Researcher: The target is a response regulator transcription factor from Ferrimicrobium.

Target sequence: MATILLVTDSPELEEELASTLDADEHTLYALREGREVRAVAQEIQPDVVILDSQIGSMGGIAVCIDLRLEADAGRLEPTRIILLLDRRADVFTARRSGADGYLVKPLNLLMLSDAVETVLDGNLFLDNSYRPLDGSRAVEEASTLVADGK

Starting minibinder: PPPKPIAVRYVSFRKLPPLPNGLERYILTLRIIYSDGEEREVEIDVYGFNKELREEAEKRLKQ

Structure prediction before any mutation:
């Protein structure tokens, strides 16, 4: 059983994730504003923070960076962070933000549940479908998707 | 530089009708006080059973 903080302005994602996580007896807090994430995280001390790409006045990657800076300064207990990304083009920036995992929309709730359990176990949940297994083919497909990302 | 949060107070904790699948839901309202004196209220939806969190919220509301 874990405490999860979801930061999104999507009521549909909120309710779907809440229902999905109930099977594992997790508690879900849902917040619709990025500015207050730091204060809320300090107060409830979540095991995982899930940050949507657009959260009111702040973007999810910006919130991730803020939380990491606060943790590095000792003002916040470290927490595990999963980013929800609108585009595959954002993956590089997401990896540099210090997140423990990311998913690219449209979301699969089974993958999101798996991502939650993975980071709770202390592991990274990175989108390995873009990592080359033999280099040449996977790189070509990733380049095509990024270059043609419309 | 943007003001920083310096304190959090519990304003209310109230039960909502459950989701159609029966999942219990609540709203926790907090007031966040910032270093420049600004105060903001934020509502947080809470899902799932957690007796310890409910007891903590009730305790904090009495403060």
């Amino acid at each position: 059983m874990a405490t999860i903080l979801l930061v999104t302005d999507s009521p549909e994602l909120e309710e779907e994730l809440a229902s999905t996580l109930d099977a594992d007896e997790h508690t879900l807090y849902a917040l619709r504003e990025g500015r207050e994430v730091r204060a809320v995280a300090q107060e409830i001390q979540p095991d995982v923070v899930i940050l949507d790409s657009q959260i009111g006045s702040m973007g999810g990657i910006a919130v991730c960076i803020d939380l990491r800076l606060e943790a590095d300064a000792g003002r916040l207990e470290p927490t595990r962070i999963i980013l929800l990304l609108d585009r595959r083009a954002d993956v590089f920036t997401a990896r540099r933000s210090g997140a423990d995992g990311y998913l690219v929309k449209p979301l699969n709730l089974l993958m999101l549940s798996d991502a939650v359990e993975t980071v709770l176990d202390g592991n990274l949940f990175l989108d390995n479908s873009y990592r080359p297994l033999d280099g040449s083919r996977a790189v070509e497909e990733a380049s095509t998707l990024v270059a043609d990302g419309k | 530089p943007p003001p920083k949060p310096i304190a959090v107070r519990y304003v209310s904790f109230r039960k909502l009708p459950p989701l159609p699948n029966g999942l219990e839901r609540y709203i926790l309202t907090l007031r966040i006080i910032y270093s420049d004196g600004e105060e903001r209220e934020v509502e947080i939806d809470v899902y799932g059973f957690n007796k310890e969190l409910r007891e903590e919220a009730e305790k904090r509301l009495k403060q």

Modeller: Every structure and outcome here is computed by comparing predicted interfaces, and none is measured.

Researcher: Would swapping the starting design for the P5A/V8P/L28I variant improve predicted binding?

Modeller: No, a setback. Binder P5 rests against target R38 and A39, while alanine reaches only A39. P8 still meets target E43, but proline lacks a backbone NH and may disturb the first strand. Binder position 28 stays peripheral. The starting design remains the working design.

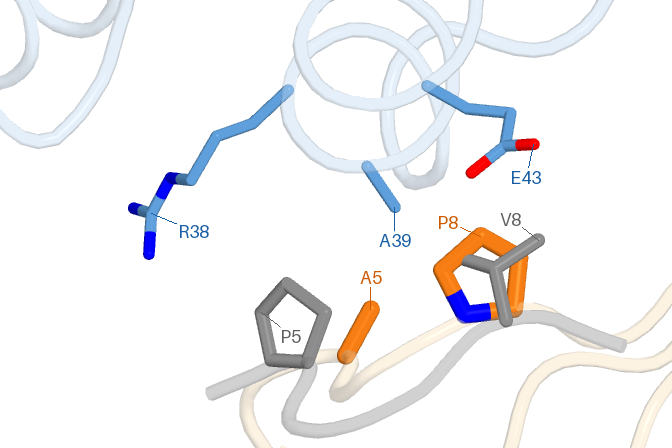
P5A and V8P near target R38, A39 and E43, with old side chains gray, new ones orange and target residues blue. Each close-up shows one of several predicted models, with close polar atoms joined by dashes; the discussion ignores those that don't recur across predictions.

Researcher: Is I32M/R40Y/F49L predicted to be better, worse or a tie?

Modeller: Worse. Binder I32 and R40 both engage target E36, through packing and a salt bridge respectively. Methionine and uncharged tyrosine give up those contacts, which may explain the decline. L49 only grazes the target.

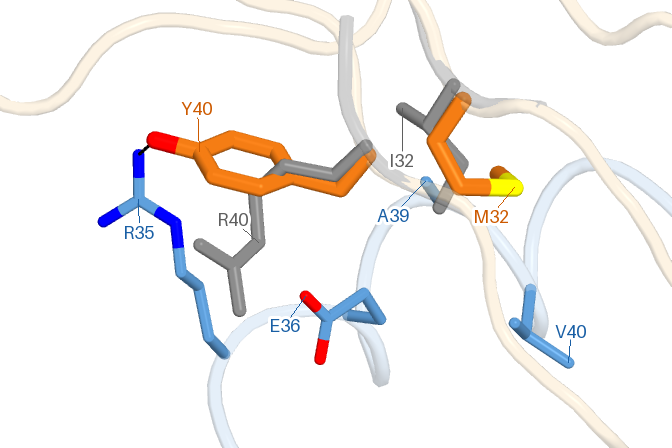
R40Y and I32M beside target R35, E36 and A39.

Researcher: Does L23F/Y34A/Y47V improve predicted recognition?

Modeller: No, it worsens sharply, and the binder cannot be placed reliably. In the working design, Y47 lies against target E14, A18 and L28, hydrogen bonding to E14 and the L28 backbone. Valine is too short to fill that space, though changing L23, beside target A18 and D22, or the peripheral Y34 could also matter.

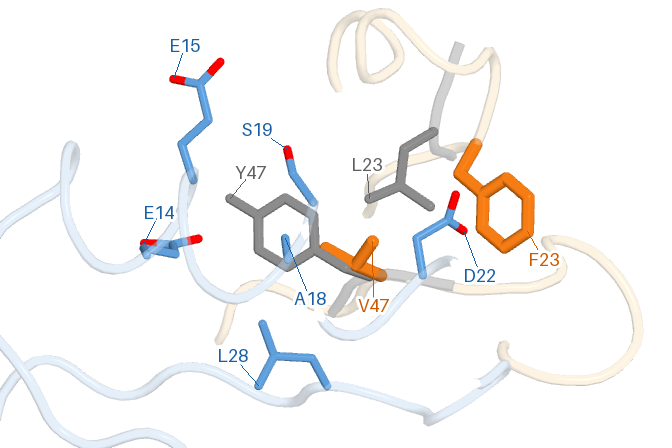
Y47V and L23F with target E14, A18, D22 and L28.

Researcher: Is complex formation favoured or disfavoured by F49M/L53I/R60I?

Modeller: Strongly disfavoured, by prediction. Isoleucine cannot keep the salt bridge from the binder's helix position 60 to target E43. I53 touches target T27 but loses Y29, and M49 finds no lasting partner. The helix probably loses its hold.

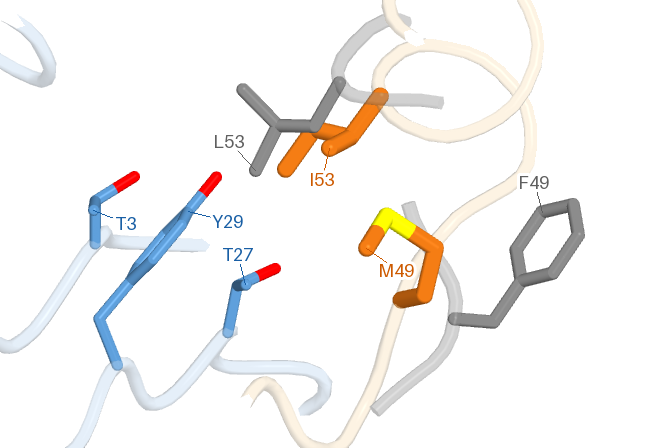
L53I and F49M near target T27 and Y29.

Researcher: Is the interaction likely to be reinforced by L23T/D45T/N50K?

Modeller: Yes, likely reinforced, and this becomes the working design. Binder T23 hydrogen bonds to target D22, while K50 forms a salt bridge with D22 and lies against target M1 and E25. T45 keeps the backbone bond to target A30 and removes a negative charge near target E14, at the cost of a salt bridge to target R32. All three plausibly suit this acidic surface, but their shares cannot be separated.

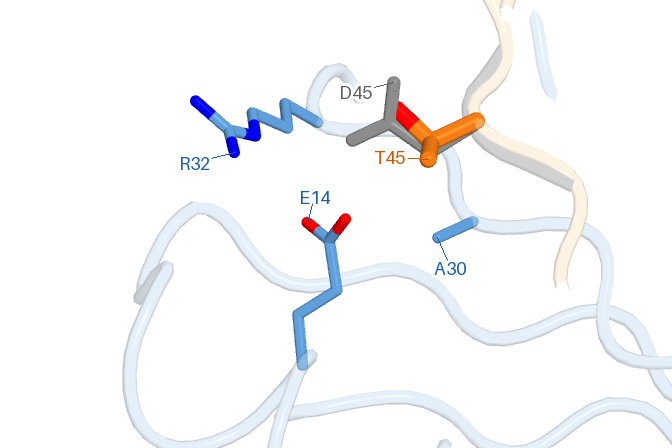
D45T beside target E14, A30 and R32.

Researcher: Would moving to N21F/Y34L/V46L improve the predicted interface?

Modeller: No, a large setback. Binder N21 hydrogen bonds to target S19, which phenylalanine's side chain cannot do. L34 has no stable contact, and L46 meets target Y29 as valine does. A new salt bridge from binder R25 to target E15 does not rescue the candidate.

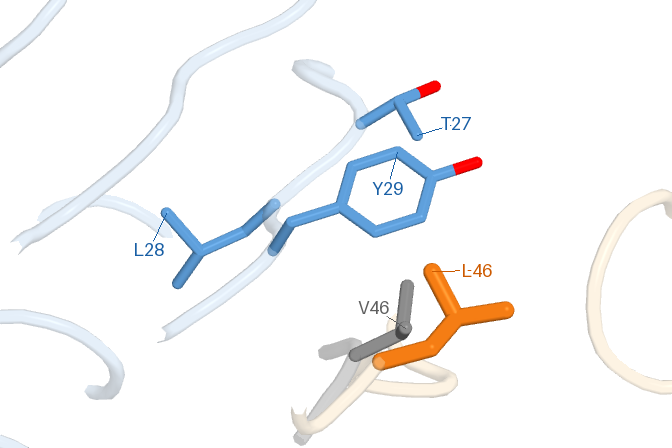
V46L beside target T27, L28 and Y29.

Researcher: How would you tag L19W/R40A/K50P: better, worse or tie?

Modeller: Far worse, as modelled. Proline removes binder K50's salt bridge to target D22, and the hydrogen bonds from binder N21 and T23 vanish too, suggesting that these loops shift. W19 still touches target E15, and A40 sits against target E36.

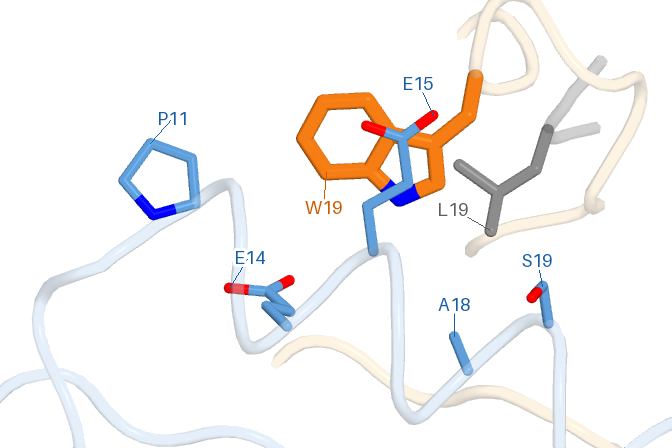
L19W near target E14, E15 and A18.

Researcher: Does P5D/Y10R/N21V confer better recognition?

Modeller: No, predicted recognition worsens. Binder D5 loses proline's contacts with target R38 and A39, and V21 touches target S19 without a hydrogen bond. R10 replaces tyrosine's hydrogen bond to target E43 with a salt bridge, but binder R60 loses its own, so the arginines may compete.

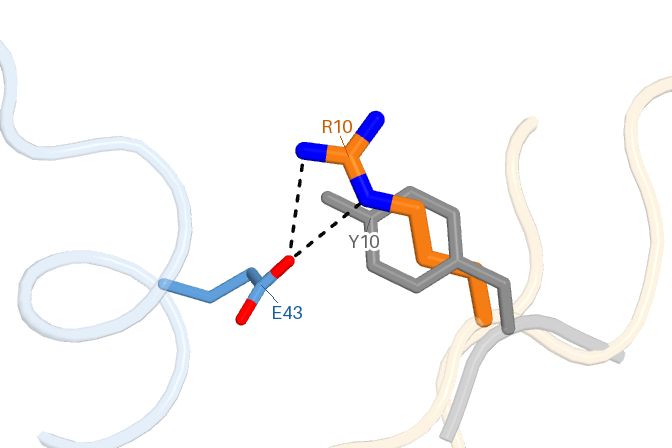
Y10R beside target E43.

Researcher: Do the predictions favour complex formation with P5I/L53S/R60W?

Modeller: They disfavour it. Binder I5 keeps target A39 but loses R38. S53 and W60 gain hydrogen bonds to target T27 and Y29, yet the salt bridge to target E43 goes, along with binder Y10's contact there. The new bonds seem a poor exchange.

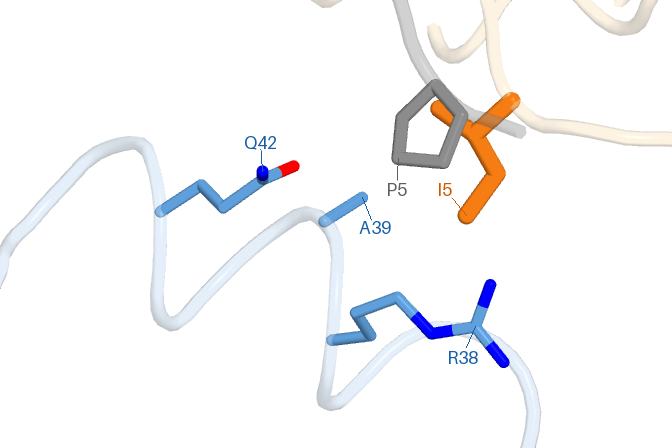
P5I near target R38, A39 and Q42.

Researcher: Is I32A/R40A/E43K likely to strengthen the interaction?

Modeller: No, it is likely undermined. Binder I32 covers target E36 and A39, which alanine hardly reaches. Binder positions 40 and 43 are marginal before and after in this comparison, so lost packing at 32 is the most visible explanation.

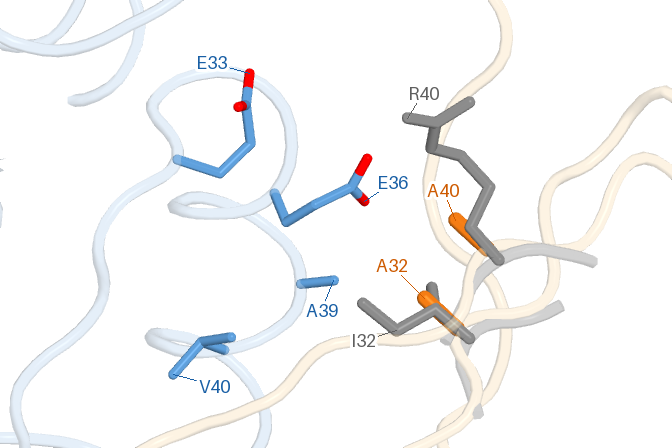
I32A and R40A near target E36, A39 and V40.

Researcher: Would V8I/I32A/K50Y improve on the working design?

Modeller: No, a large predicted setback. Binder I8 adds contact with target A39, but A32 again leaves a gap. Y50 moves against target T27 and gives up lysine's salt bridge to target D22. Binder G48 and L53 lose their T27 contacts, perhaps displaced by the ring.

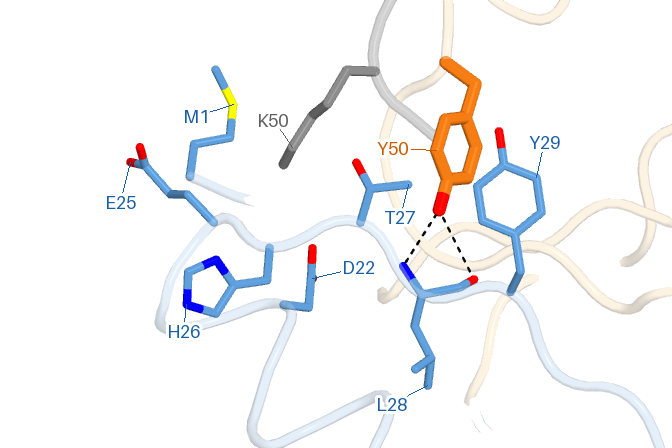
K50Y with target M1, D22, E25 and T27.

Researcher: Better, worse or tie for V42L/I44F/Y47A?

Modeller: Far worse, with no dependable predicted arrangement. All three replacements fall on the binder's third strand, which pairs with the target's backbone. Alanine removes the Y47 ring, while larger side chains may crowd the places where V42 meets target E36 and I44 meets target Y29 and V40.

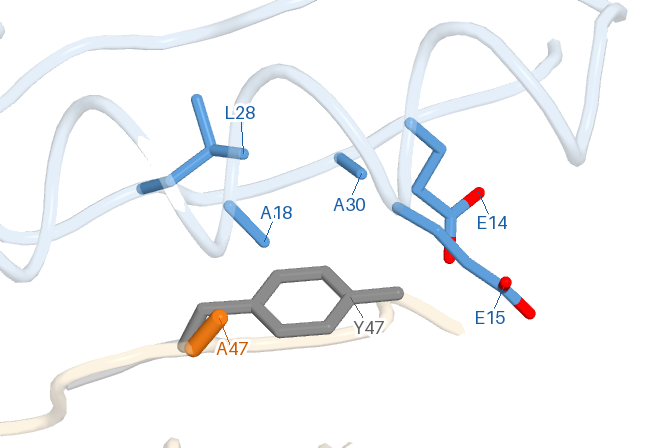
Y47A near target E14, A18 and L28.

Researcher: Does P5S/Y47L/F49W improve recognition?

Modeller: No, predicted recognition is about the same, so the working design stays. Binder L47 loses target E14 but retains the packing with A18 and L28 and the backbone bond. S5 and W49 hydrogen bond to target Q42 and Y29, and binder P2 gains contacts, while binder T23 lets go of target D22. Gains may offset losses, but tyrosine is evidently replaceable in this setting.

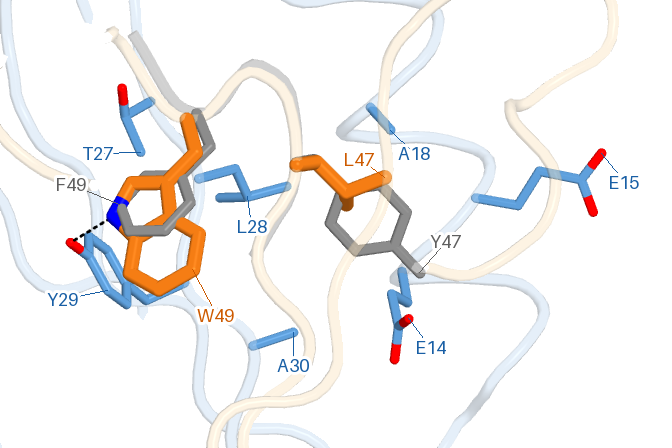
Y47L and F49W with target E14, A18, L28 and Y29.

Researcher: Is the complex favoured or disfavoured by Y47N/F49L/K50F?

Modeller: Heavily disfavoured, and the prediction settles on no clear binding position. Small, polar asparagine seems a poor match for target A18 and L28, and phenylalanine cannot form binder K50's salt bridge. Position 49 has little contact to lose.

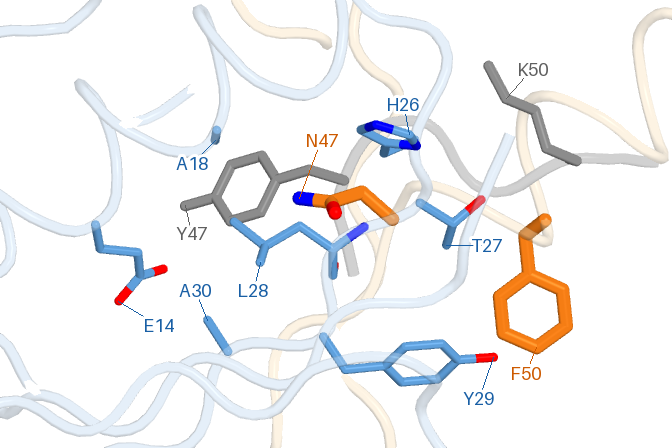
K50F and Y47N, overlaid on the earlier design's pose, near target E14, A18, T27 and L28.

Researcher: Is the interaction likely to be reinforced by K4Q/F49M/R60K?

Modeller: Yes, likely reinforced, and all three replacements enter the working design. Binder Q4 removes a positive charge near target R38 and R75 and hydrogen bonds to R38. Flexible M49 settles against target T27 and Y29, which phenylalanine only brushes, and K60 preserves the salt bridge to target E43. F49M makes no such contact alongside L53I/R60I, so its fit seems to depend on its surroundings.

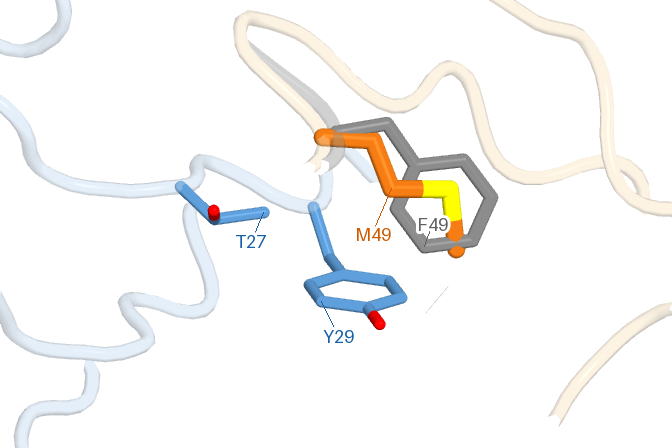
F49M beside target T27 and Y29.

Researcher: Would switching to N21T/Y47H/K50Y be an improvement?

Modeller: No, a large setback is predicted. Binder T21 keeps the hydrogen bond to target S19, and H47 reproduces tyrosine's contacts. The clear loss is binder K50's salt bridge to target D22, though histidine's greater polarity could also contribute.

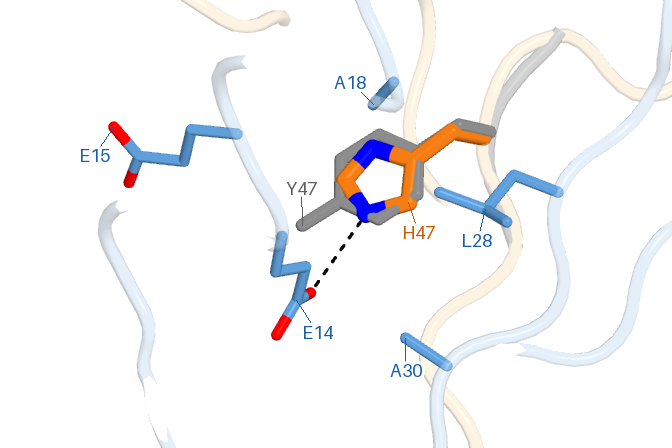
Y47H near target E14, A18 and L28.

Researcher: Where does T23K/R40T/Y47T fall: better, worse or tie?

Modeller: Worse, by prediction. Binder K23 abandons target D22 for A23, and T40 trades a salt bridge to target E36 for a hydrogen bond. T47 keeps target A18 and the backbone bond but loses E14 and the packing against L28. Binder M49 also loses its contacts.

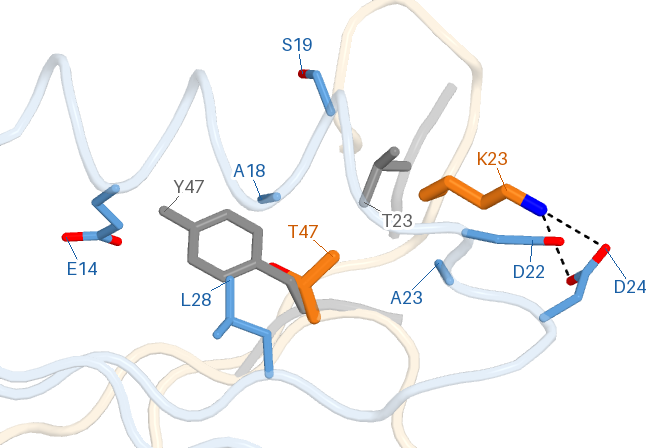
Y47T and T23K with target E14, A18, D22, A23 and L28.

Researcher: Does P2I/Y10H/L53I confer improved recognition?

Modeller: No, predicted recognition worsens greatly. Binder position 2 stays clear of the target. H10 keeps the hydrogen bond to target E43 but loses the packing, and I53 still meets target T27 while binder M49 loses T27 and Y29. Isoleucine's branching may sit poorly in the helix, though the contacts only partly explain so large a drop.

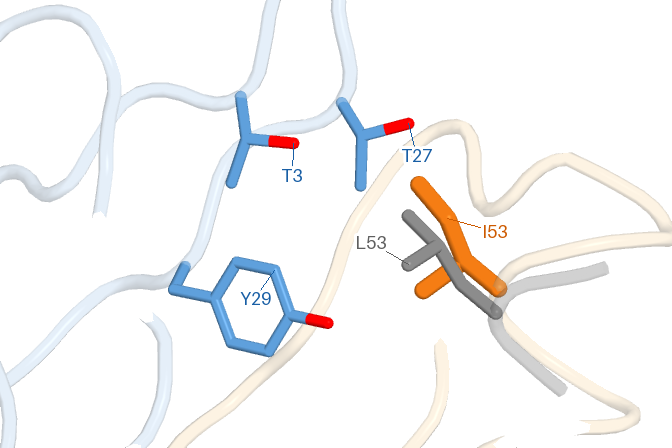
L53I near target T27 and Y29.

Researcher: Is complex formation favoured by N21Q/Y34A/Y47D?

Modeller: It is strongly disfavoured, with no trustworthy predicted placement. Aspartate at binder position 47 would put a negative charge near target E14 and strip the cover from A18 and L28. Lengthening binder N21 or trimming Y34 may add to the cost.

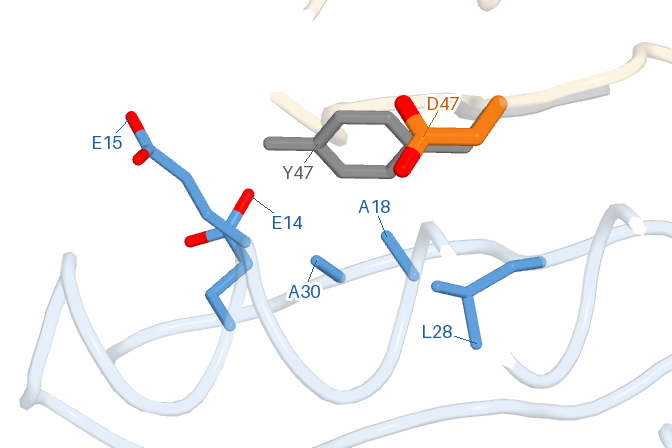
Y47D near target E14, A18 and L28.

Researcher: Which design comes out best, and what does this target want?

Modeller: The best carries K4Q/L23T/D45T/F49M/N50K/R60K. Its interface is confidently predicted and ranks far above the starting design's.

Final sequence: PPPQPIAVRYVSFRKLPPLPNGTERYILTLRIIYSDGEEREVEITVYGMKKELREEAEKKLKQ

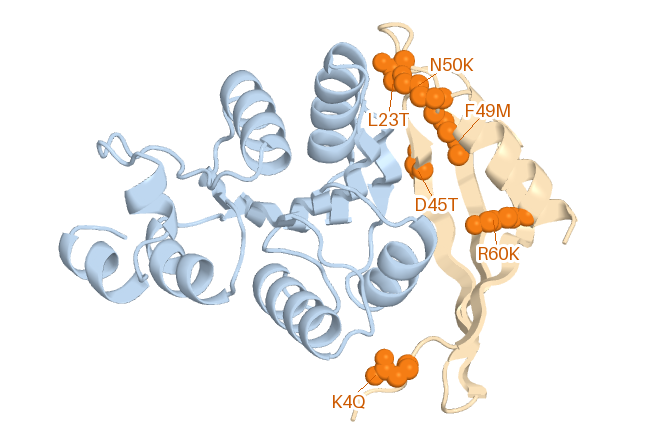
The final complex, target pale blue and binder pale orange, with side chains that differ from the start as orange spheres.

Modeller: Since replacements come in groups, each position's role is an inference. The predictions favour a binder strand whose backbone pairs with target L28 and A30 through positions 47 and 45. Binder position 47 suits a sizeable side chain covering target A18 and L28: tyrosine, or leucine in one setting. Candidates with small or polar residues there all fare worse.

The target's acidic residues favour positive charges and hydrogen bond donors: binder K50 and T23 at target D22, binder K60 and Y10 at target E43, and binder R40 at target E36. Neutral binder residues suit position 45 near target E14 and position 4 near target R38, and binder N21 supplies a bond to target S19. Binder P5, I32, V42, I44, M49 and L53 provide the nonpolar packing.

The predictions argue against removing the positive charge at binder position 50 or 60, shrinking I32, or putting isoleucine at 53. Every candidate that replaces K50 falls far behind.